# Substitutions in a nanobody designed against a response regulator domain

The target was a response regulatory domain-containing protein, possibly just one domain of it, and the binder was a nanobody (VHH) of 118 residues.

Target sequence: MDHVDHVMIVDDDREIRALAGNFLKKNGLAVTLAADGRQMRSLLESLSVDLIVLDIMMPGDDGLVLCRELRSGKPRRIPLLLLTARSDDMDRVIGLEMGADDYLVKPFSVIELLARLQALVRREPAGTTRLS

Starting design: QVQLQESGGGLVQAGGSLRLSCAGSGRTSGLDIWAWFRQAPGKEREFVSSIFWSDGTTVYRDSVKGRFTIARDNAANAVYLQMNSLKPEDTAVYYCAAADSSTSEEYWGQGTQVTVSS

Predicted complex (target, then binder):
Amino acid sequence: MDHVDHVMIVDDDREIRALAGNFLKKNGLAVTLAADGRQMRSLLESLSVDLIVLDIMMPGDDGLVLCRELRSGKPRRIPLLLLTARSDDMDRVIGLEMGADDYLVKPFSVIELLARLQALVRREPAGTTRLS
Amino acid sequence: QVQLQESGGGLVQAGGSLRLSCAGSGRTSGLDIWAWFRQAPGKEREFVSSIFWSDGTTVYRDSVKGRFTIARDNAANAVYLQMNSLKPEDTAVYYCAAADSSTSEEYWGQGTQVTVSS
Repeated sequence: MDHVDHVMIVDDDREIRALAGNFLKKNGLAVTLAADGRQMRSLLESLSVDLIVLDIMMPGDDGLVLCRELRSGKPRRIPLLLLTARSDDMDRVIGLEMGADDYLVKPFSVIELLARLQALVRREPAGTTRLS
Repeated sequence: QVQLQESGGGLVQAGGSLRLSCAGSGRTSGLDIWAWFRQAPGKEREFVSSIFWSDGTTVYRDSVKGRFTIARDNAANAVYLQMNSLKPEDTAVYYCAAADSSTSEEYWGQGTQVTVSS
């Protein structure tokens, strides 16, 4: 039984970090905020997280490069949700090839963010035909 | 103008059942995420359950899983929350919420009171 899932939000936009972070905390998640890839790497050296929300549109840090770093050499995959600027088929394909588990197009609702994160930590039984 | 209206709340004994309804009116065609939240006295509003309108995927808070069921009704443009095996801890104002995936607009209902007596 998962009592408190821990989410890291990596986004350079202070308003997005605050809005999403506060909403997720109020809804039963522990949250760590990182403003850039440097903070993300530093925090992951000392923290264990259950999910990562990663903005691929950050200046200076290419989110896709960070996504590849999160997947390289690790025996365990941390569920990863990418924030992207649009639902372009190419961006979606690139994200999946880099190992992301889901994506969310900006601008986004915190309700949708929470719903997608909860789905990633709570695998549904594979009993429906749409999951074949 | 999107409007969400909850109904079905009330007083029930522990172990009982209630069915909440949330009806949407206005431009609801873009609302892909529908959810129930609740707020107990002196507490922050918390997530209860959600449904993705397009594919029917459901998510539940751990404490209600197995007892609550969210469902959609396309014809009525509504979602329902069937609440079984109610406990005093489930006492709260229940809010319906929905989000438009294309505009990121969020809509909230006015809330309906659910009170579970021991």

The starting design sat along the target helix that runs from V110 to R122. The binder's CDR3 covered the start of that helix and the loop before it, with E106 hydrogen bonding to the target's S109 and V110. In CDR2, F52 and V59 lay against the target's A115, R116, Q118 and A119. The framework took part too: F37 rested on the target's F23, N27 and L114, and D62 formed a salt bridge with the target's R122. Residues are numbered sequentially along each chain, without an antibody numbering scheme.

All the structures and binding effects described here came from computation, and none was measured. Each variant was made from the running best, initially the starting design, and compared with it.

Variant 1. There was reason to expect that D55T would weaken binding. The binder's D55, in CDR2, had only grazed the target's R130. Threonine removed a negative charge near that arginine, which may have cost some attraction, but the variant yielded no reliable pose in which to check. It was not kept.

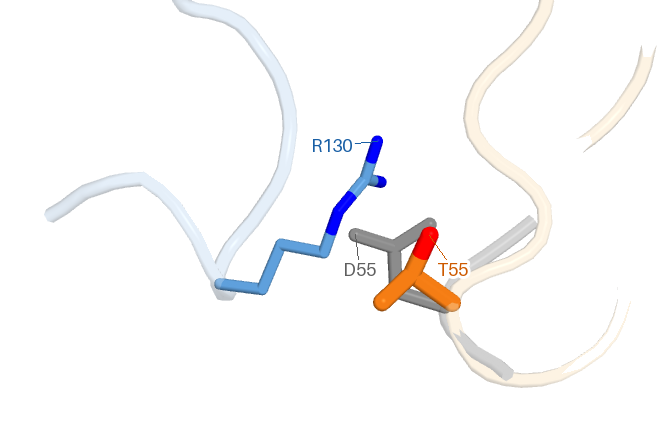
D55T overlaid on the earlier pose near the target's R130, with the old side chain in gray, the new one in orange and target residues in blue. These views use one predicted model apiece and draw its polar contacts as dashes; the text goes by what most predictions agree on, which may be fewer bonds.

Variant 2. Binding was evaluated for S104N, which hurt it in the prediction. S104, in CDR3, had rested against the target's loop residues P107 and F108. Asparagine is larger and offers an amide for hydrogen bonding, but no dependable placement of this variant emerged, so the cause of the loss stayed unclear. The starting design remained the running best.

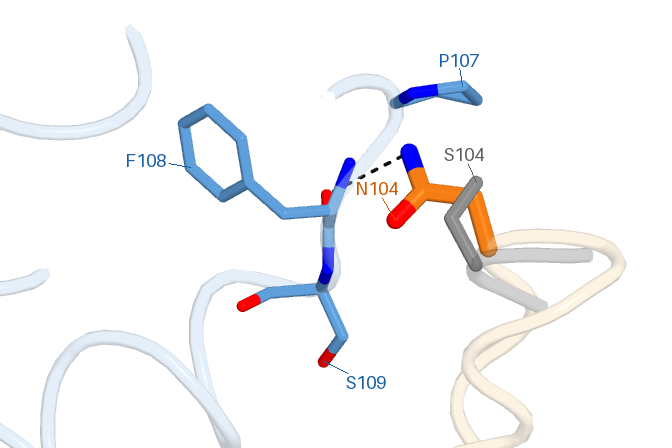
S104N beside the target's P107, F108 and S109.

Variant 3. The complex with the binder bearing A98F/S104W was predicted to be looser than with the running best. A98, in CDR3, had made only glancing contact with the target's I111, while S104 lay on the target's P107 and F108. Two large aromatic rings may have been more than CDR3 could accommodate. The pose was uncertain, neither substitution could be blamed individually, and both were dropped.

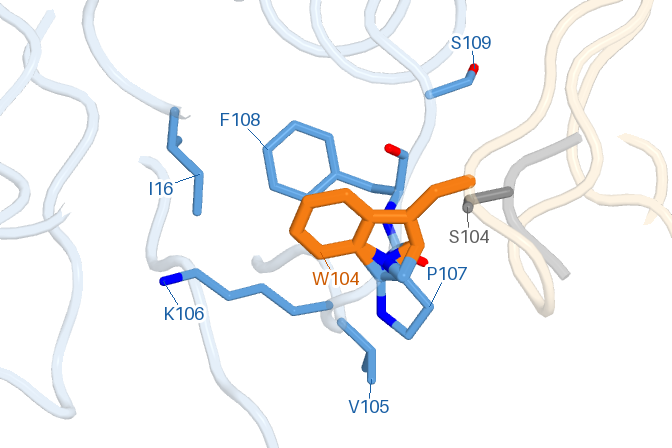
S104W with the target's V105, K106, P107, F108, S109 and I16.

Variant 4. The S50I/S104N variant was compared with the running best, and its predicted binding was judged far better. In CDR2, S50 had scarcely reached the target's A115, whereas I50 packed against both A115 and Q118. N104 kept the contact with the target's F108 and hydrogen bonded to the backbone of P107, while the binder's F47 lost contact with the target's L114.

Since S104N alone had fared poorly, the isoleucine made the difference between variants 2 and 4, probably by filling space over the helix with a nonpolar side chain. Whether the asparagine helped once I50 was present remained unknown. Both were carried forward in the new running best.

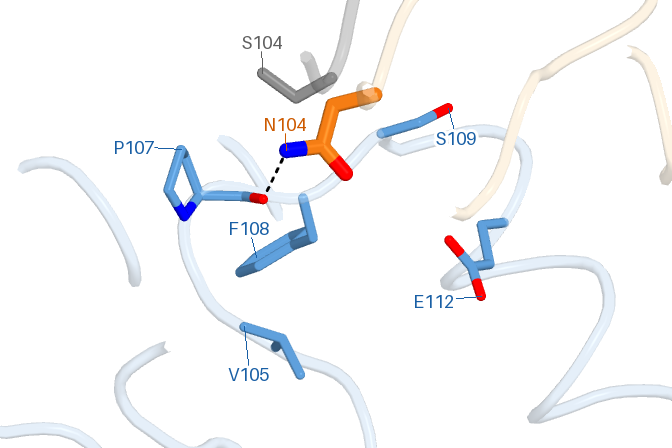
S104N among the target's V105, P107, F108, S109 and E112.

Variant 5. With I50V/A97R, the binder was expected to bind the target far less avidly. Valine shortened the side chain that had covered the target's A115 and Q118. In CDR3, arginine put a long, charged group where A97 had just brushed the target's hydrophobic I111. Either could have been costly, and there was no trustworthy pose to separate them. The running best was unchanged.

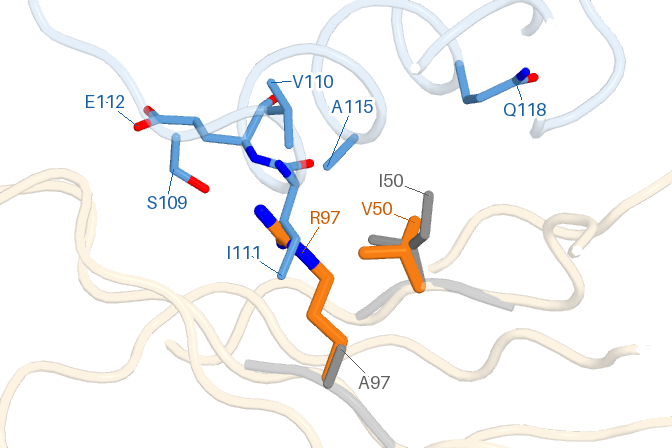
I50V/A97R overlaid on the earlier pose, with the target's S109 to E112, A115 and Q118.

Variant 6. There was reason to expect that A99I would make binding weaker. A99, in CDR3, already packed on the target's I111, and isoleucine added contact with S109, but the pose shifted. The binder's I33 and F37 picked up the target's A115 and I111, respectively, and its E44 formed a salt bridge with the target's K26. Meanwhile, the binder's I50 lost the target's Q118 and its W108 lost the target's F23. The extra bulk seems to have nudged the nanobody out of a better fit, and A99 was retained.

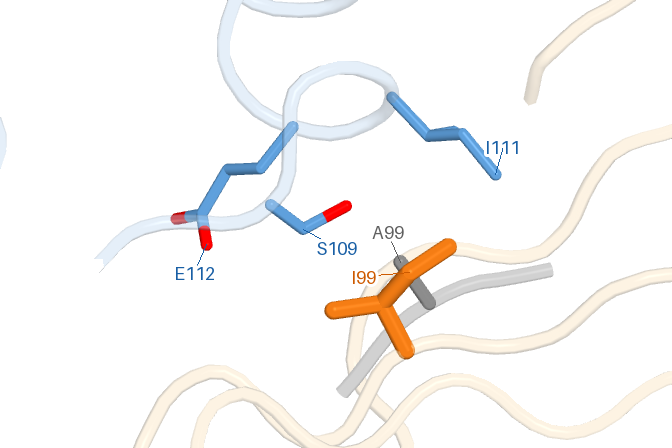
A99I next to the target's S109, I111 and E112.

Variant 7. Binding was evaluated for A35L, which helped it according to the model. A35, in CDR1, had made no consistent contact with the target, and leucine reached far enough to pack on the target's I111. Covering more of that hydrophobic side chain was the likely source of the gain. This variant became the running best.

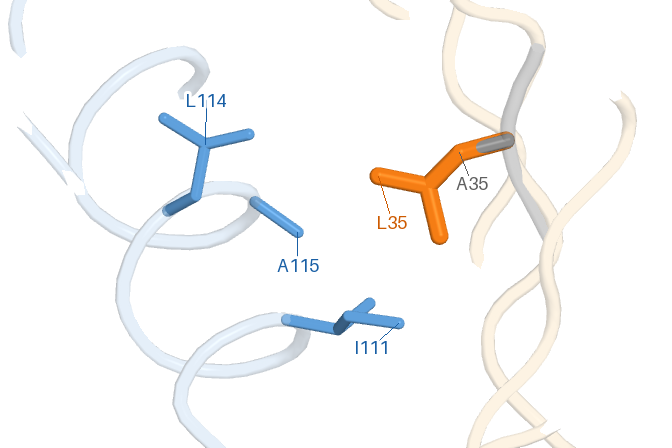
A35L facing the target's I111, L114 and A115.

Variant 8. The complex with the binder bearing E106V was predicted to be much looser than with the running best. E106, in CDR3, had hydrogen bonded to the target's S109 and the backbone of V110, besides packing on S109 and I111. Valine kept only the I111 contact. The pose moved, bringing the binder's I33 onto the target's A115 and its F37 onto I111, but breaking the binder's R45 hydrogen bond to N27 and its W108 contact with F23.

Backbone NH groups at the start of a helix lack partners within the helix, and a carboxylate suits them well. Valine cannot play that capping role, which plausibly explained the loss. E106 stayed.

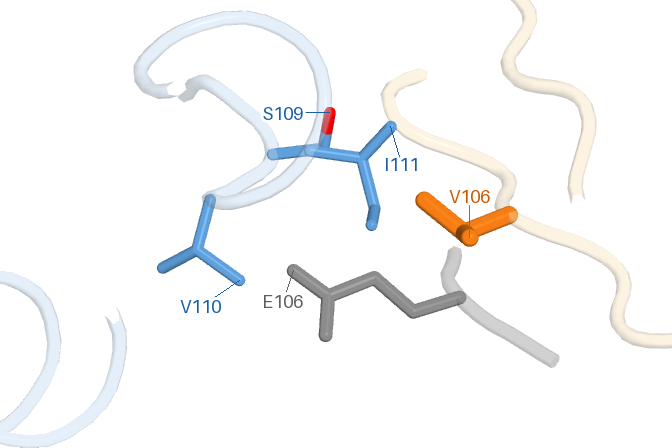
E106V at the target's S109, V110 and I111.

Variant 9. The V59S variant was set against the running best, and its computed binding was judged far worse. V59, in CDR2, had lain on the target's Q118 and A119. Serine is smaller and polar, so it probably covered that stretch of helix poorly, although no pose was reliable enough to confirm this. The substitution was discarded.

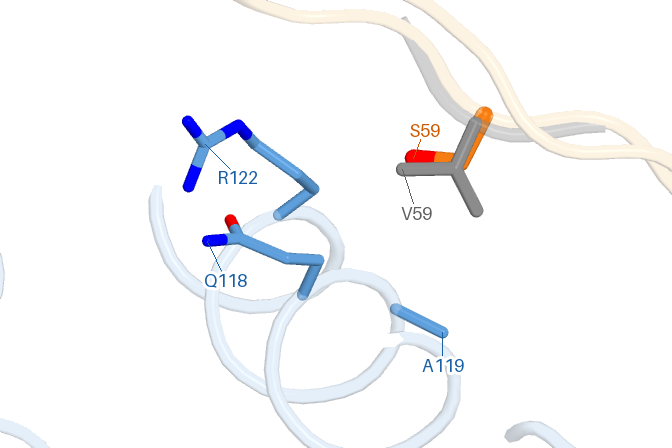
V59S overlaid on the earlier pose, near the target's Q118, A119 and R122.

Variant 10. With L35V/S101H, the binder was predicted to bind the target more avidly. Valine gave up leucine's packing on the target's I111 and only skimmed I111 and A115. In CDR3, S101 had by this stage been in marginal contact with the target's E112, whereas H101 both packed against it and hydrogen bonded to it. A histidine ring can donate a hydrogen bond to a carboxylate, making it a plausible contributor, but neither substitution was tested alone. Both entered the new running best.

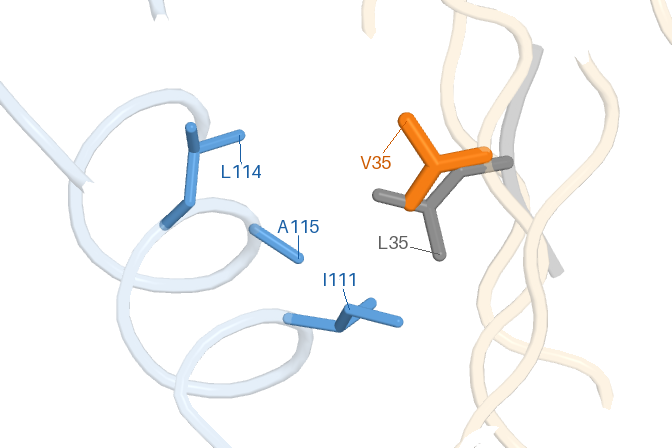
L35V with the target's I111, L114 and A115.

Variant 11. There was reason to expect that V35L/F52L would make binding much weaker. The pair restored leucine near the target's I111 and removed the CDR2 ring that had spanned the target's A115, R116 and A119. No credible pose was obtained. Leucine had been useful at position 35 in variant 7, so suspicion fell more on the missing ring, though this pair could not settle the matter. Neither was kept.

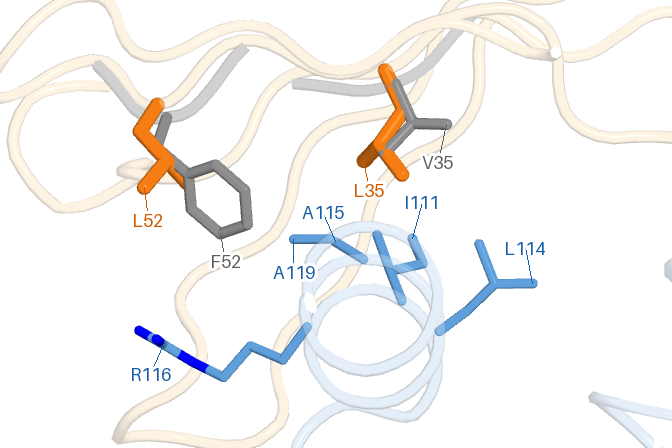
V35L/F52L overlaid on the earlier pose, with the target's I111, L114, A115, R116 and A119.

Variant 12. Binding was evaluated for F52L/E106I, which hurt it badly in the prediction. F52 had covered the target's A115, R116 and A119, and E106 had been hydrogen bonding to the target's S109 and the backbones of V110 and I111. Isoleucine, like valine, has no side-chain group to accept those bonds. The variant could not be placed with any certainty, and the loss could not be divided between its substitutions. The running best stood.

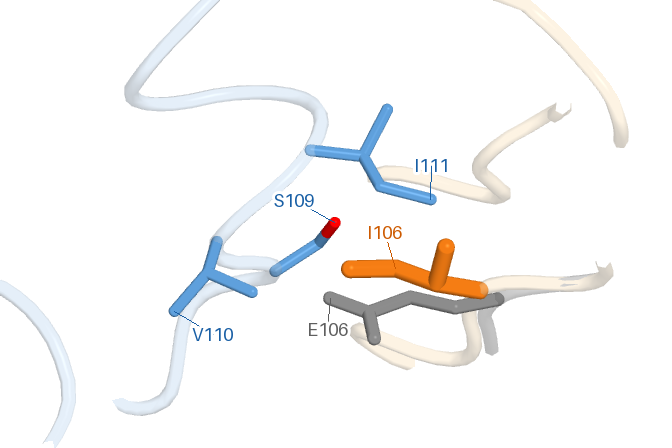
E106I overlaid on the earlier pose, beside the target's S109, V110 and I111.

Variant 13. The complex with the binder bearing I33L/V35T was likely looser, by the model's estimate, than with the running best. In CDR1, I33 had packed on the target's E112, and L33 extended this to I111 and A115. T35 still brushed the target's I111 but no longer A115. Placing a hydroxyl beside a nonpolar surface may have carried a cost, but the broader contacts of L33 gave no obvious reason for a loss. The pair was set aside.

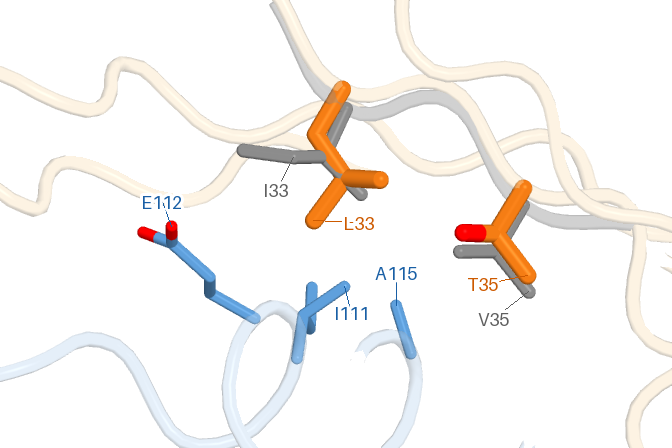
I33L/V35T with the target's I111, E112 and A115.

Variant 14. The F52Y variant was weighed against the running best, and its predicted binding was judged worse. Phenylalanine had packed on the target's A115, R116 and A119, while tyrosine made only faint contact with the first two. The binder's R61 also came close to the target's R122, bringing two positive charges together. The added hydroxyl apparently kept the ring from settling on the helix, and F52 was retained.

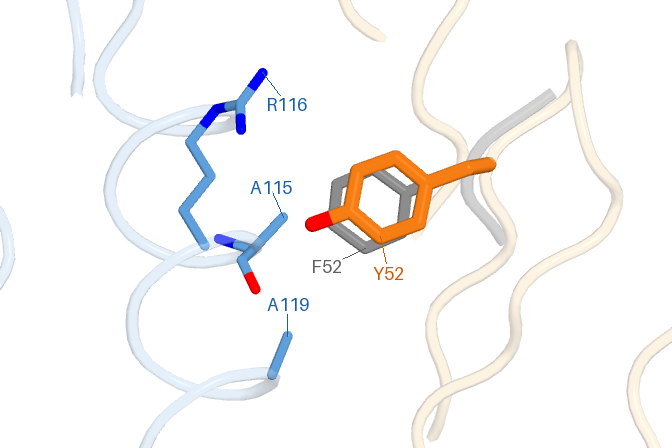
F52Y over the target's A115, R116 and A119.

Variant 15. With V35E/A99N, the binder was expected to bind the target much less avidly. V35 had lightly touched the target's I111 and A115, and A99 had packed on I111. The substitutions brought a charge and a polar amide to this hydrophobic patch, where shedding water would probably be costly. That explanation rested on chemistry alone, as the pose was unresolved. Both were rejected.

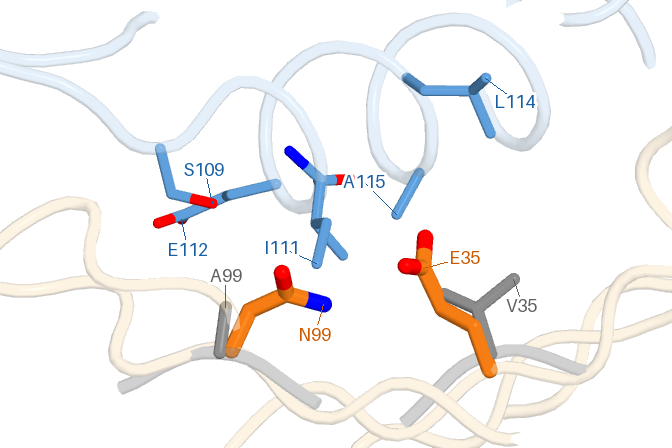
V35E/A99N overlaid on the earlier pose, with the target's S109, I111, E112, L114 and A115.

Variant 16. There was reason to expect that F52Y/A98M would weaken binding greatly. Y52 again sat loosely, just skimming the target's A115, R116 and A119, and the binder's V59 lost contact with the target's Q118. M98 touched the target's I111 no more firmly than alanine had. The loss was larger than with F52Y alone, suggesting that methionine added a cost its own contacts did not explain. The running best was unchanged.

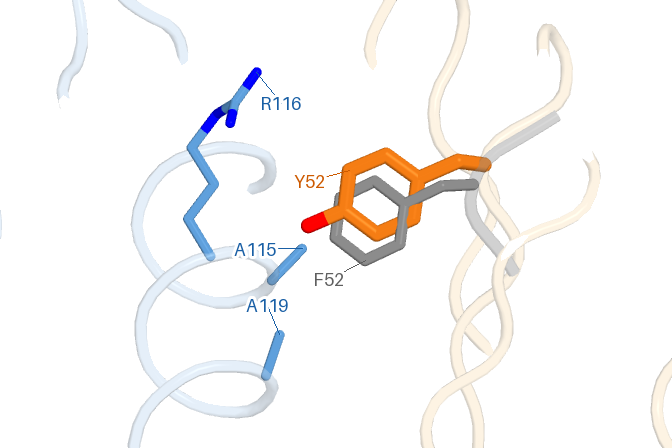
F52Y alongside the target's A115, R116 and A119.

Variant 17. Binding was evaluated for F52L, which hurt it severely in the model. Where phenylalanine had packed on the target's A115, R116 and A119, leucine only grazed the two alanines. The binder's R61 lost a salt bridge with the target's D2, although an unfavorable approach of the binder's E46 to D2 also disappeared. Hydrophobicity alone seemed insufficient here without a broad, flat ring. F52L by itself could therefore have accounted for the large losses in variants 11 and 12, and it was not kept.

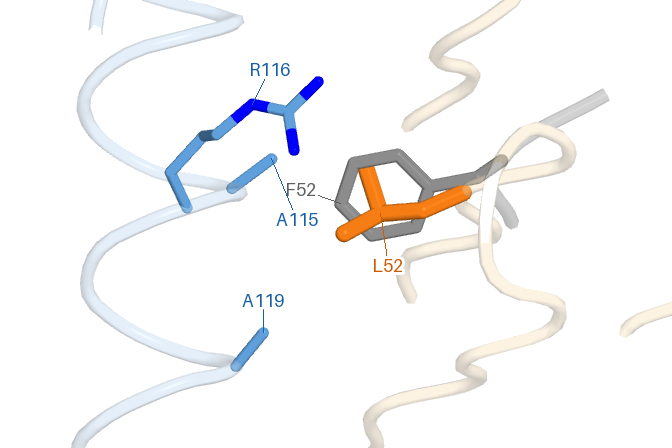
F52L near the target's A115, R116 and A119.

Variant 18. The complex with the binder bearing A99W/E106V was predicted to be far looser than with the running best. W99 packed on the target's E112 as well as I111, but V106 again kept only I111 and lost the hydrogen bonds at the start of the helix. The binder's I33 and F37 gained the target's A115 and I111, while its F37 and R45 both lost the target's N27, and its E46 moved away from the target's D2. The outcome resembled that of E106V alone, so tryptophan evidently did not make up for the glutamate. Neither was carried forward.

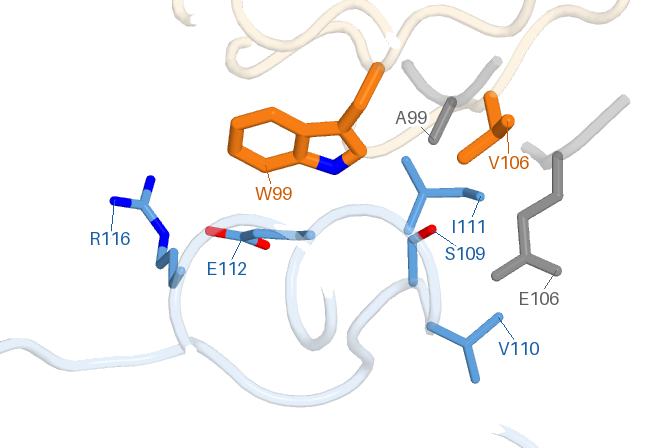
A99W/E106V with the target's S109 to E112 and R116.

The best design overall was variant 10, which differed from the start by A35V/S50I/S101H/S104N. Its predicted binding was far better than that of the starting design, and its interface was modelled with confidence.

Final design: QVQLQESGGGLVQAGGSLRLSCAGSGRTSGLDIWVWFRQAPGKEREFVSIIFWSDGTTVYRDSVKGRFTIARDNAANAVYLQMNSLKPEDTAVYYCAAADHSTNEEYWGQGTQVTVSS

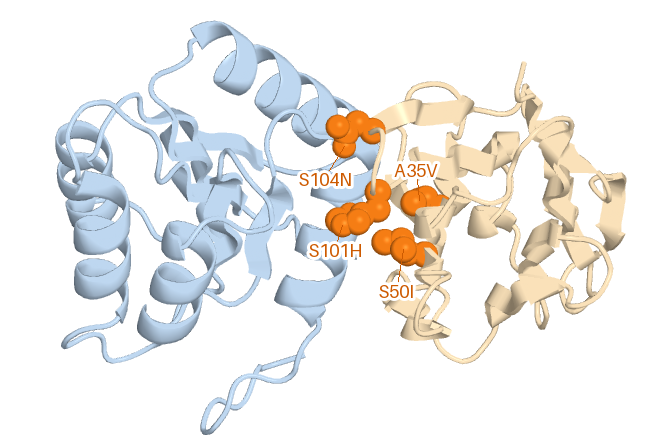
The whole final complex, with the target in pale blue, the binder in pale orange and the side chains that differ from the start as orange spheres.

For this target, the predictions favored close nonpolar cover of the helix face from A115 to A119, supplied by the binder's isoleucine at 50, phenylalanine at 52 and valine at 59. At the start of the helix they favored glutamate at binder position 106, hydrogen bonded to the target's S109 and the neighboring backbone. Around the target's I111 they preferred alanine at binder position 99 and a moderate aliphatic side chain, leucine or valine, at 35. The binder's H101 and N104 supplied hydrogen bonds to the target's E112 and P107, though each succeeded only as part of a pair. The framework completed the modelled interface, with F37, F47 and W108 packing on the target, and R61 and D62 forming salt bridges to the target's D2, R122 and R130.

The predictions argued against replacing the binder's F52 with leucine or tyrosine, making position 106 hydrophobic, shrinking V59 to serine or trading D55 for threonine. Variants that enlarged the binder's alanines at 97 to 99, or put polar groups at 35, also fared worse, although most of that evidence came from paired substitutions.